Nanobody replacements against an Erwinia DUF3251 domain-containing protein

The nanobody covers a surface of the Erwinia DUF3251 domain-containing protein made of leucine-rich strands, a short helical stretch with accessible backbone, and a loop bearing methionine, proline and threonines. All structures and binding changes here are computed predictions, and none is measured at the bench.

Target sequence: MLKSQIGDMRLSLSHIESEANGTRAILHFRAAGENTLPAFTARIEWGEMDPTTGKPLQADSQSQAISVADSLLPRSEVTVPLRLSNIAPEQLGYLRVHDVVPQTASPPAATP

Starting binder: QVQLQESGGGLVQAGGSLRLSCVASGRISGILYSVWFRQAPGKERKFVAAIKYSRTYYAESVKGRFTISRDNAKNTVHLQMNSLKPEDTAVYYCHSQIDYVDPGYWGKGTQVTVSS

Structure prediction before any mutation:
Amino acid sequence: MLKSQIGDMRLSLSHIESEANGTRAILHFRAAGENTLPAFTARIEWGEMDPTTGKPLQADSQSQAISVADSLLPRSEVTVPLRLSNIAPEQLGYLRVHDVVPQTASPPAATP
Amino acid sequence: QVQLQESGGGLVQAGGSLRLSCVASGRISGILYSVWFRQAPGKERKFVAAIKYSRTYYAESVKGRFTISRDNAKNTVHLQMNSLKPEDTAVYYCHSQIDYVDPGYWGKGTQVTVSS
Repeated sequence: MLKSQIGDMRLSLSHIESEANGTRAILHFRAAGENTLPAFTARIEWGEMDPTTGKPLQADSQSQAISVADSLLPRSEVTVPLRLSNIAPEQLGYLRVHDVVPQTASPPAATP
Repeated sequence: QVQLQESGGGLVQAGGSLRLSCVASGRISGILYSVWFRQAPGKERKFVAAIKYSRTYYAESVKGRFTISRDNAKNTVHLQMNSLKPEDTAVYYCHSQIDYVDPGYWGKGTQVTVSS
């Protein structure tokens, strides 16, 4: 469960495949509730898991920005194709999404 | 929605062997990787062994004595512990990652006691 300012979402990762410079995959977003969520941007962070601590491996964390241009309807999903640099599928230990921001924020309404 | 259950702990004399098992149940399509940790009374939890795909990792204190393995058909991870020493006495915990995007799961632990 990803909690965010635009609402809660369920995530999954599929179609994880090796490529020359890393891993490609498909990140899926589904709304957790009955509300439509707006288009948004976010950052993803990925890397290896440190087997000695059970936490992300400190030196190898990488991130990139992503954009979801479509609204996310209830009971629907949106997908984001990913290219994760410098990591083989066998090395991938985690992927986190954070800094979720509505993609087009309206200015505050002017007071009459 | 996923539960991990450790088993196979107990009391054993130094030099003996035990085989621990960690069974994952619930809604799972498989296990991405698993780690065994141990915690002696009053001490920090410490890494013992890990398995991801065909790669295995061991703490120096257990190399050559412990073997981690997995049975994907049964969603089970094993820790074979040979040549046990009193310093191996601890509660052993299984930690398994089922999904890249969610936190992993922990078992409740199984006690291993090695007498001299």

Numbering runs sequentially along each chain, with no antibody scheme. At the start, the binder's Tyr33 in CDR1 rests on target Met49, while framework Phe37 and Phe47 cover target Pro51, Thr52 and Thr53. CDR2 meets the target around Glu90. In CDR3, Tyr100 and Val101 lie on the strands, and Asp102 hydrogen bonds to the backbone of target Met1. Each candidate makes replacements in the current lead, the best binder so far.

The tyrosine 33 to asparagine variant is predicted to bind the target worse than the starting design. It has no reliable pose, so its contacts are unknown. A short polar amide is probably a poor substitute for the ring that covers the greasy side chain of target Met49.

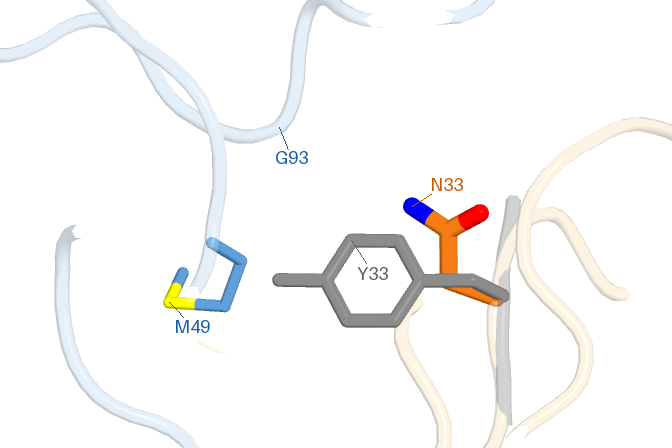
Tyrosine 33 to asparagine is overlaid on the earlier pose near target Met49 and Gly93, with the old side chain gray, the new one orange and target residues blue. These views use one predicted model apiece and draw its polar contacts as dashes; the description keeps to bonds found in a majority of the models.

Grafting tyrosine 100 to lysine and valine 101 to phenylalanine onto the current lead loosens its predicted grip. In the lead, Tyr100 lies against target Leu13, Ile16, Leu92 and Gly93, and Val101 against target Leu11. The candidate cannot be placed with confidence. A charge among these hydrocarbons may be costly, but either replacement could be responsible.

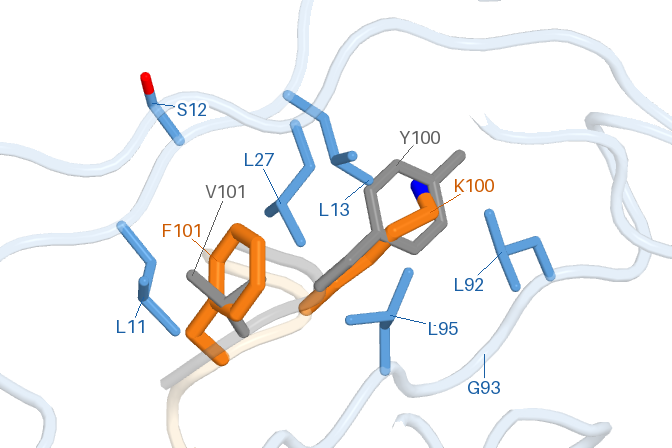
Tyrosine 100 to lysine and valine 101 to phenylalanine are shown with target Leu11, Leu13, Leu92 and Leu95.

Binding after valine 35 to tyrosine and valine 101 to asparagine is computed to be worse than the current lead's. Val35 only grazes target Pro51, while Val101 gives target Leu11 a nonpolar partner. With no dependable new pose, crowding at one position cannot be told from lost packing at the other.

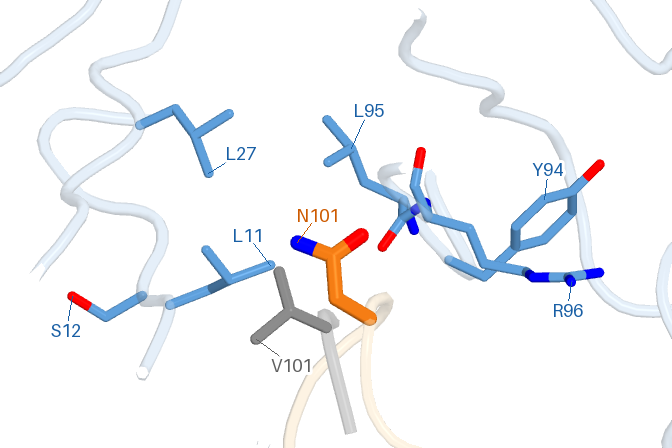
Valine 101 to asparagine is overlaid on the earlier pose beside target Leu11, Ser12 and Leu95.

When lysine 52 to serine and glutamine 97 to histidine are introduced, predicted binding weakens. Lys52 hydrogen bonds to the backbone of target Glu90 and Leu92, and Gln97 brushes target Met49 and Gly93. Serine may lack the necessary reach, though the pose is uncertain and histidine may also contribute.

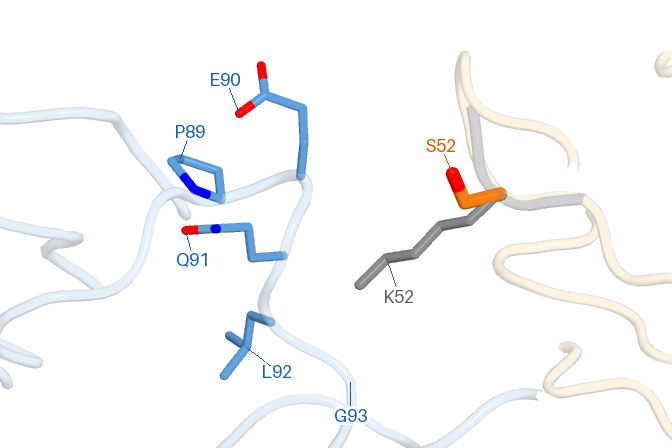
Lysine 52 to serine is overlaid on the earlier pose beside target Pro89 through Gly93.

Within the binder, changing alanine 50 to phenylalanine and valine 101 to leucine leaves predicted affinity about the same. Phe50 rests on target Pro51, which alanine scarcely reaches, and Leu101 extends from target Leu11 to Ser12 and Leu95. The added contact brings no net benefit, and the starting design remains the lead.

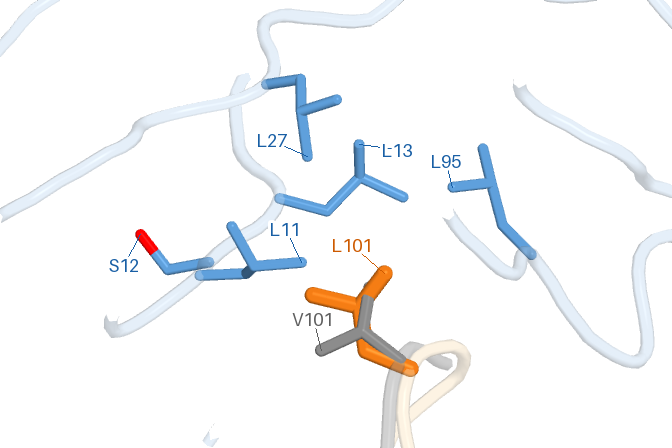
Valine 101 to leucine is shown with target Leu11, Ser12 and Leu95.

The lysine 52 to tyrosine variant is predicted to bind better, and it becomes the current lead. Lysine bonds to the backbone of target Glu90 and Leu92, whereas tyrosine bonds to that of Gln91, Leu92 and Gly93 and leans on Gln91 and Gly93. A long, uncharged side chain plausibly costs less than lysine to remove from water.

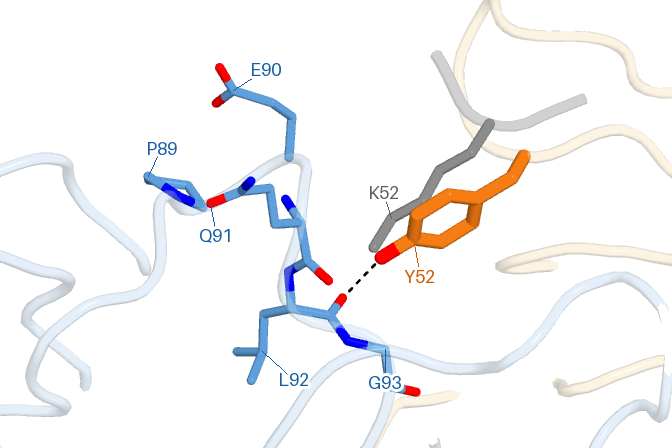
Lysine 52 to tyrosine is shown with target Pro89 through Gly93.

Grafting tyrosine 53 to arginine onto the current lead leaves its modelled grip essentially unchanged, so tyrosine stays. Both residues hydrogen bond to the backbone of target Pro89 and lie against Glu90. Arginine shows no salt bridge to that glutamate and seems simply to do the same job.

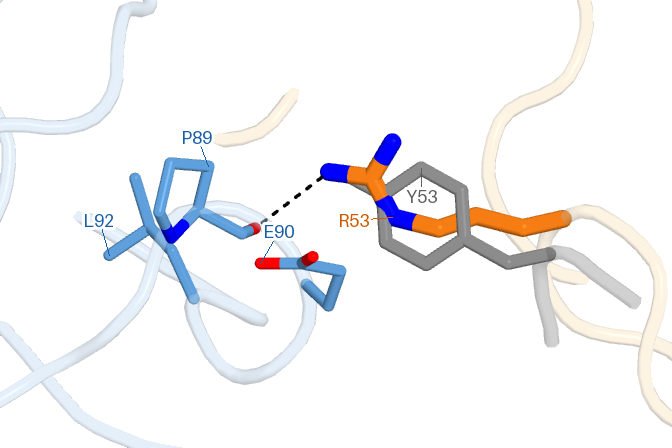
Tyrosine 53 to arginine is shown with target Pro89, Glu90 and Leu92.

Binding after tyrosine 33 to phenylalanine and proline 103 to glycine is predicted to be on par with the current lead's, and neither is kept. Phe33 still covers target Met49, and Gly103, like the proline, only skims target Arg96. The hydroxyl of Tyr33 appears dispensable, unless the two effects cancel.

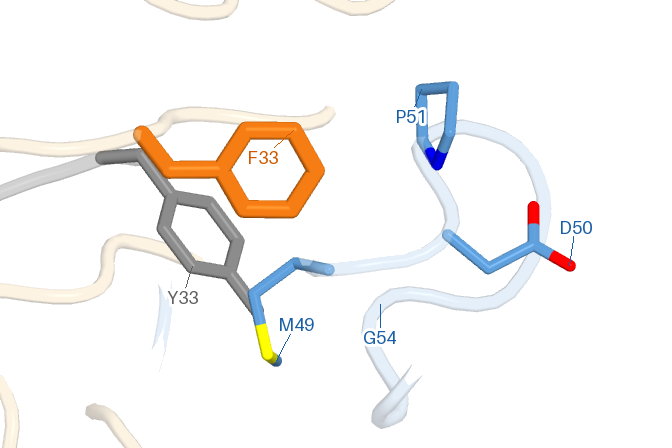
Tyrosine 33 to phenylalanine is shown with target Met49, Asp50, Pro51 and Gly54.

When tyrosine 57 to glutamate is introduced, computed binding weakens. This CDR2 position still touches target Pro51, but the binder's Tyr52 loses its bonds to the backbone of target Gln91 and Gly93. A carboxylate is probably a poor neighbour for proline's nonpolar ring.

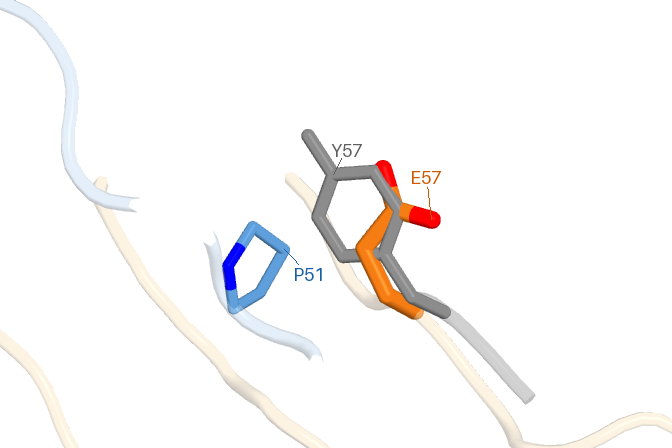
Tyrosine 57 to glutamate is shown with target Pro51.

Within the binder, changing tyrosine 52 to leucine and tyrosine 57 to glutamate sharply decreases predicted affinity. In the lead, these rings engage target Gln91 through Gly93 and Pro51, respectively, but the candidate has no trustworthy pose. The drop exceeds that from Glu57 alone, suggesting that branched leucine adds a penalty in this combination.

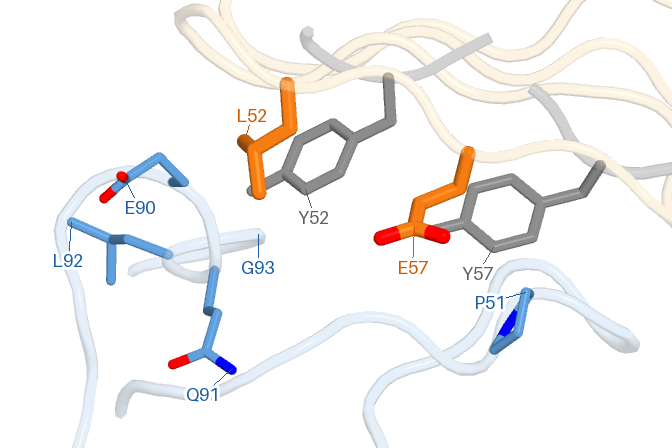
Tyrosine 52 to leucine and tyrosine 57 to glutamate are shown with target Pro51 and Glu90 through Gly93.

The tyrosine 100 to asparagine variant is expected to bind worse than the current lead. Tyr100 nestles among target Leu13, Ile16, Leu92, Gly93 and Tyr94, while its backbone hydrogen bonds to target Leu95 and Arg96. Asparagine offers the same backbone yet yields no reliable pose, which suggests that the ring helps anchor CDR3.

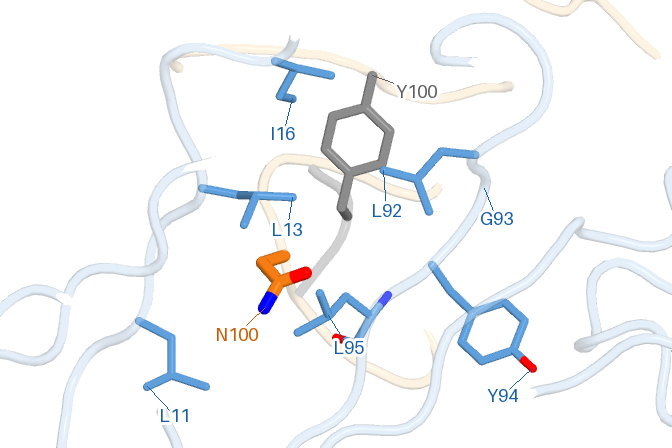
Tyrosine 100 to asparagine is overlaid on the earlier pose among target Leu13, Ile16, Leu92 and Tyr94.

Grafting tyrosine 57 to leucine onto the current lead leaves its predicted grip about the same, and the lead stands. Leucine merely grazes target Pro51 and Thr52, while the binder's Tyr52 takes up contact with Pro51. Tyr52 loses the same hydrogen bonds as with Glu57, so their loss alone is unlikely to explain glutamate's penalty.

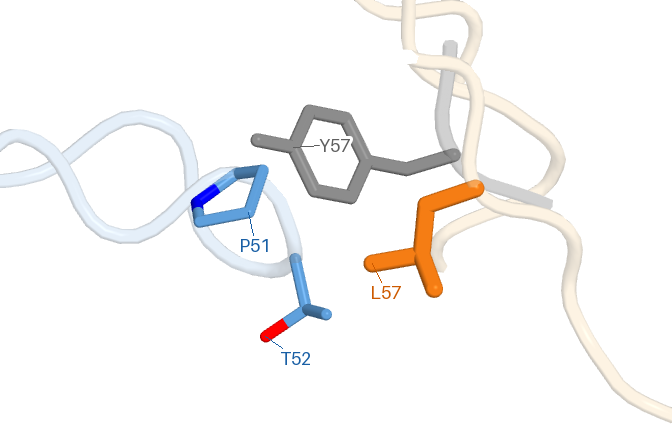
Tyrosine 57 to leucine is shown with target Pro51 and Thr52.

Binding after valine 101 to tryptophan is predicted to be worse than the current lead's. Valine touches target Leu11 and Leu95, and tryptophan adds Ser12, Leu13, Leu27 and a bond to the Leu11 backbone. However, the binder's Tyr100 loses its contact with target Gly93 and its bond to Arg96, and binder Tyr53 loses its bond to target Pro89. The bulky indole may gain its contacts by unseating other residues.

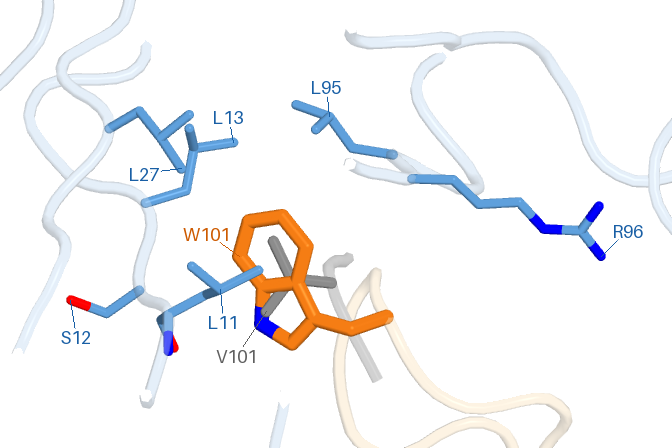
Valine 101 to tryptophan is shown with target Leu11, Ser12, Leu13, Leu27 and Leu95.

When tyrosine 33 to asparagine is introduced into the lead carrying Tyr52, modelled binding weakens. Asn33 leaves target Met49 and finds no stable partner. The binder's Tyr52 picks up Met49 but gives up its bonds to target Gln91 and Gly93, and binder Phe47 comes off target Pro51. Position 33 seems to need nonpolar surface.

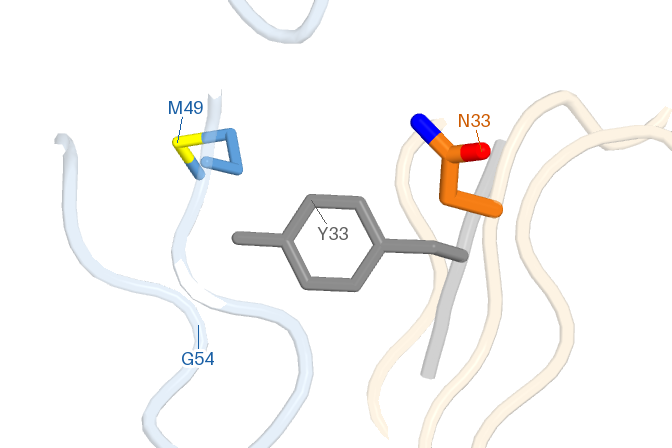
Tyrosine 33 to asparagine is shown with target Met49 and Gly54.

Within the binder, the tyrosine 52 to methionine change hardly alters predicted affinity, and tyrosine stays. Methionine gives up the hydrogen bonds to target Gln91, Leu92 and Gly93 and only brushes target Met49. The contacts do not explain the tie, which argues against those bonds being essential.

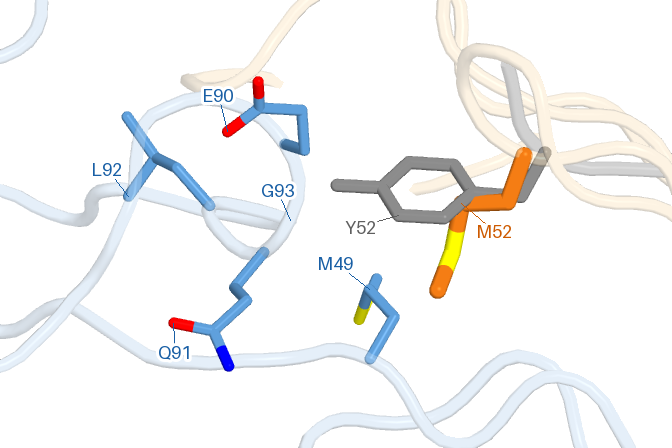
Tyrosine 52 to methionine is shown with target Met49 and Glu90 through Gly93.

The tyrosine 33 to leucine variant is predicted to bind far better, and it becomes the current lead. Leucine keeps contact with target Met49 and also reaches Pro51. The binder's Tyr52 trades its bond to target Gly93 for one to the Met49 backbone and settles against that methionine, while binder Tyr53 gains contact with target Leu92. A compact hydrocarbon probably fits this loop better than an aromatic ring, leaving room for Tyr52.

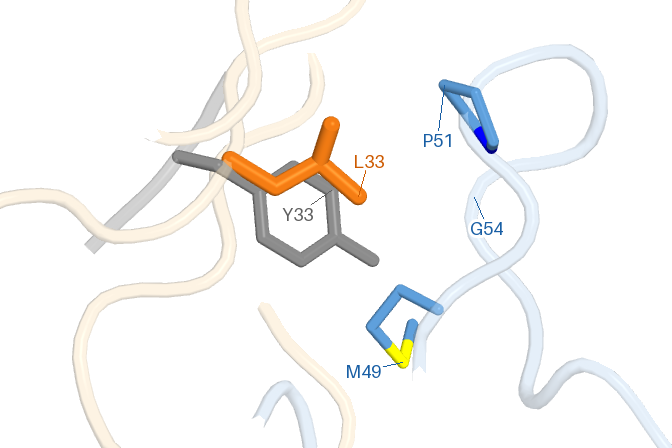
Tyrosine 33 to leucine is shown with target Met49, Pro51 and Gly54.

Grafting tyrosine 52 to asparagine onto the current lead greatly loosens its predicted grip. Here Tyr52 bonds to the backbone of target Met49 and Gln91 and rests on Met49 and Gly93. The candidate cannot be placed reliably. Asparagine can hydrogen bond, but is probably too short and polar for this space.

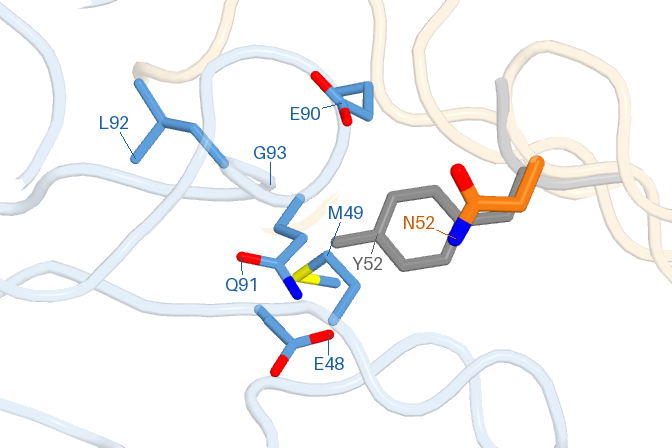
Tyrosine 52 to asparagine is overlaid on the earlier pose near target Met49, Gln91 and Gly93.

Binding after tyrosine 57 to tryptophan is computed to be far worse than the current lead's. Either ring sits on target Pro51, but the binder's Tyr52 now loses its hold on target Met49 and Gln91 and engages Glu90 and Leu92. Binder Gln97 gains a bond to target Gly93. The larger ring may push Tyr52 out of a favorable position.

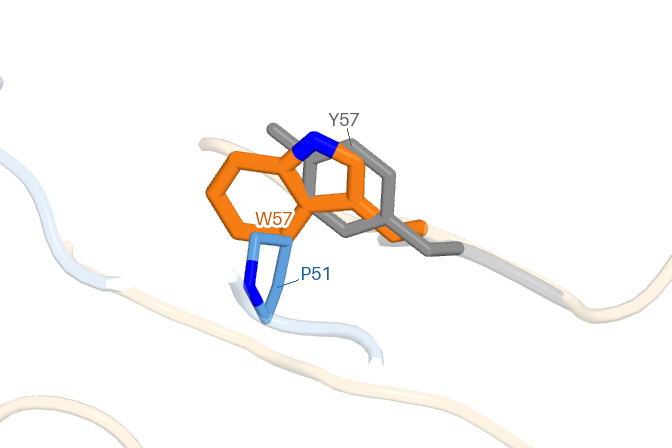
Tyrosine 57 to tryptophan is shown with target Pro51.

When tyrosine 53 to arginine and glycine 104 to proline are introduced, predicted binding improves, and both are kept. Arg53 still rests on target Glu90 and bonds to the Leu92 backbone, with its other bond moving from Pro89 to Glu90. Pro104 lies against target Met49, where glycine has no lasting contact. Binder Gln97 gains packing on Met49 and a bond to target Gly93, binder Tyr52 exchanges target Gln91 and Gly93 for Pro51, and binder Arg55 loses a bond to target Glu90. Proline may help enclose the methionine and stiffen CDR3, but arginine's earlier tie comes from a different lead, so the credit stays with the pair.

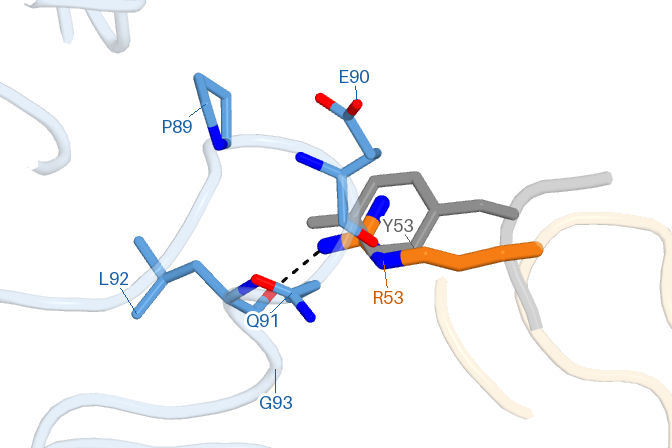
Tyrosine 53 to arginine is shown with target Pro89 through Gly93.

The best design overall carries Leu33, Tyr52, Arg53 and Pro104. It has a confidently modelled interface and is predicted to bind far better than the start.

Final binder: QVQLQESGGGLVQAGGSLRLSCVASGRISGILLSVWFRQAPGKERKFVAAIYRSRTYYAESVKGRFTISRDNAKNTVHLQMNSLKPEDTAVYYCHSQIDYVDPPYWGKGTQVTVSS

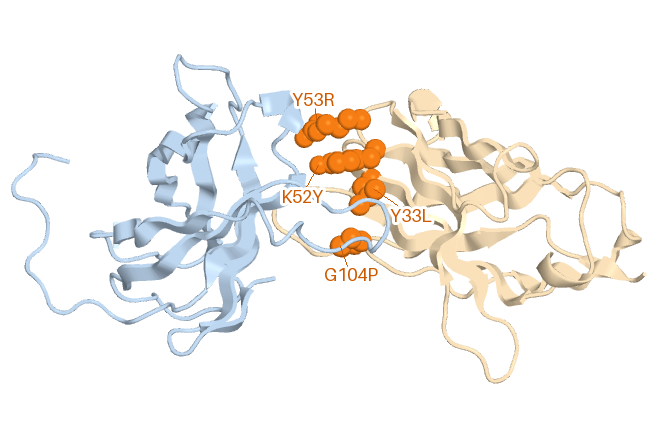
The whole final complex is shown with the target pale blue, the binder pale orange and side chains that differ from the start as orange spheres.

The predictions favor a snug, largely nonpolar enclosure of target Met49 and Pro51. The binder's Leu33 and Tyr52 touch both, Gln97 and Pro104 flank the methionine, and Ala50 and Tyr57 flank the proline, while Phe37 and Phe47 cover the adjoining threonines. Position 33 does best with leucine, 52 with a long uncharged residue such as tyrosine or methionine, and 57 with tyrosine or leucine. Position 53 accepts tyrosine or arginine, each bonding to the backbone around target Glu90. On the strands, the predictions favor keeping aromatic Tyr100, with its backbone bond to target Leu95, beside a modest aliphatic residue at 101.

They disfavor asparagine at binder positions 33, 52 and 100, glutamate at 57, and tryptophan at 57 or 101. Extra contact from a larger side chain is no promise of better predicted binding, especially when other residues lose their own.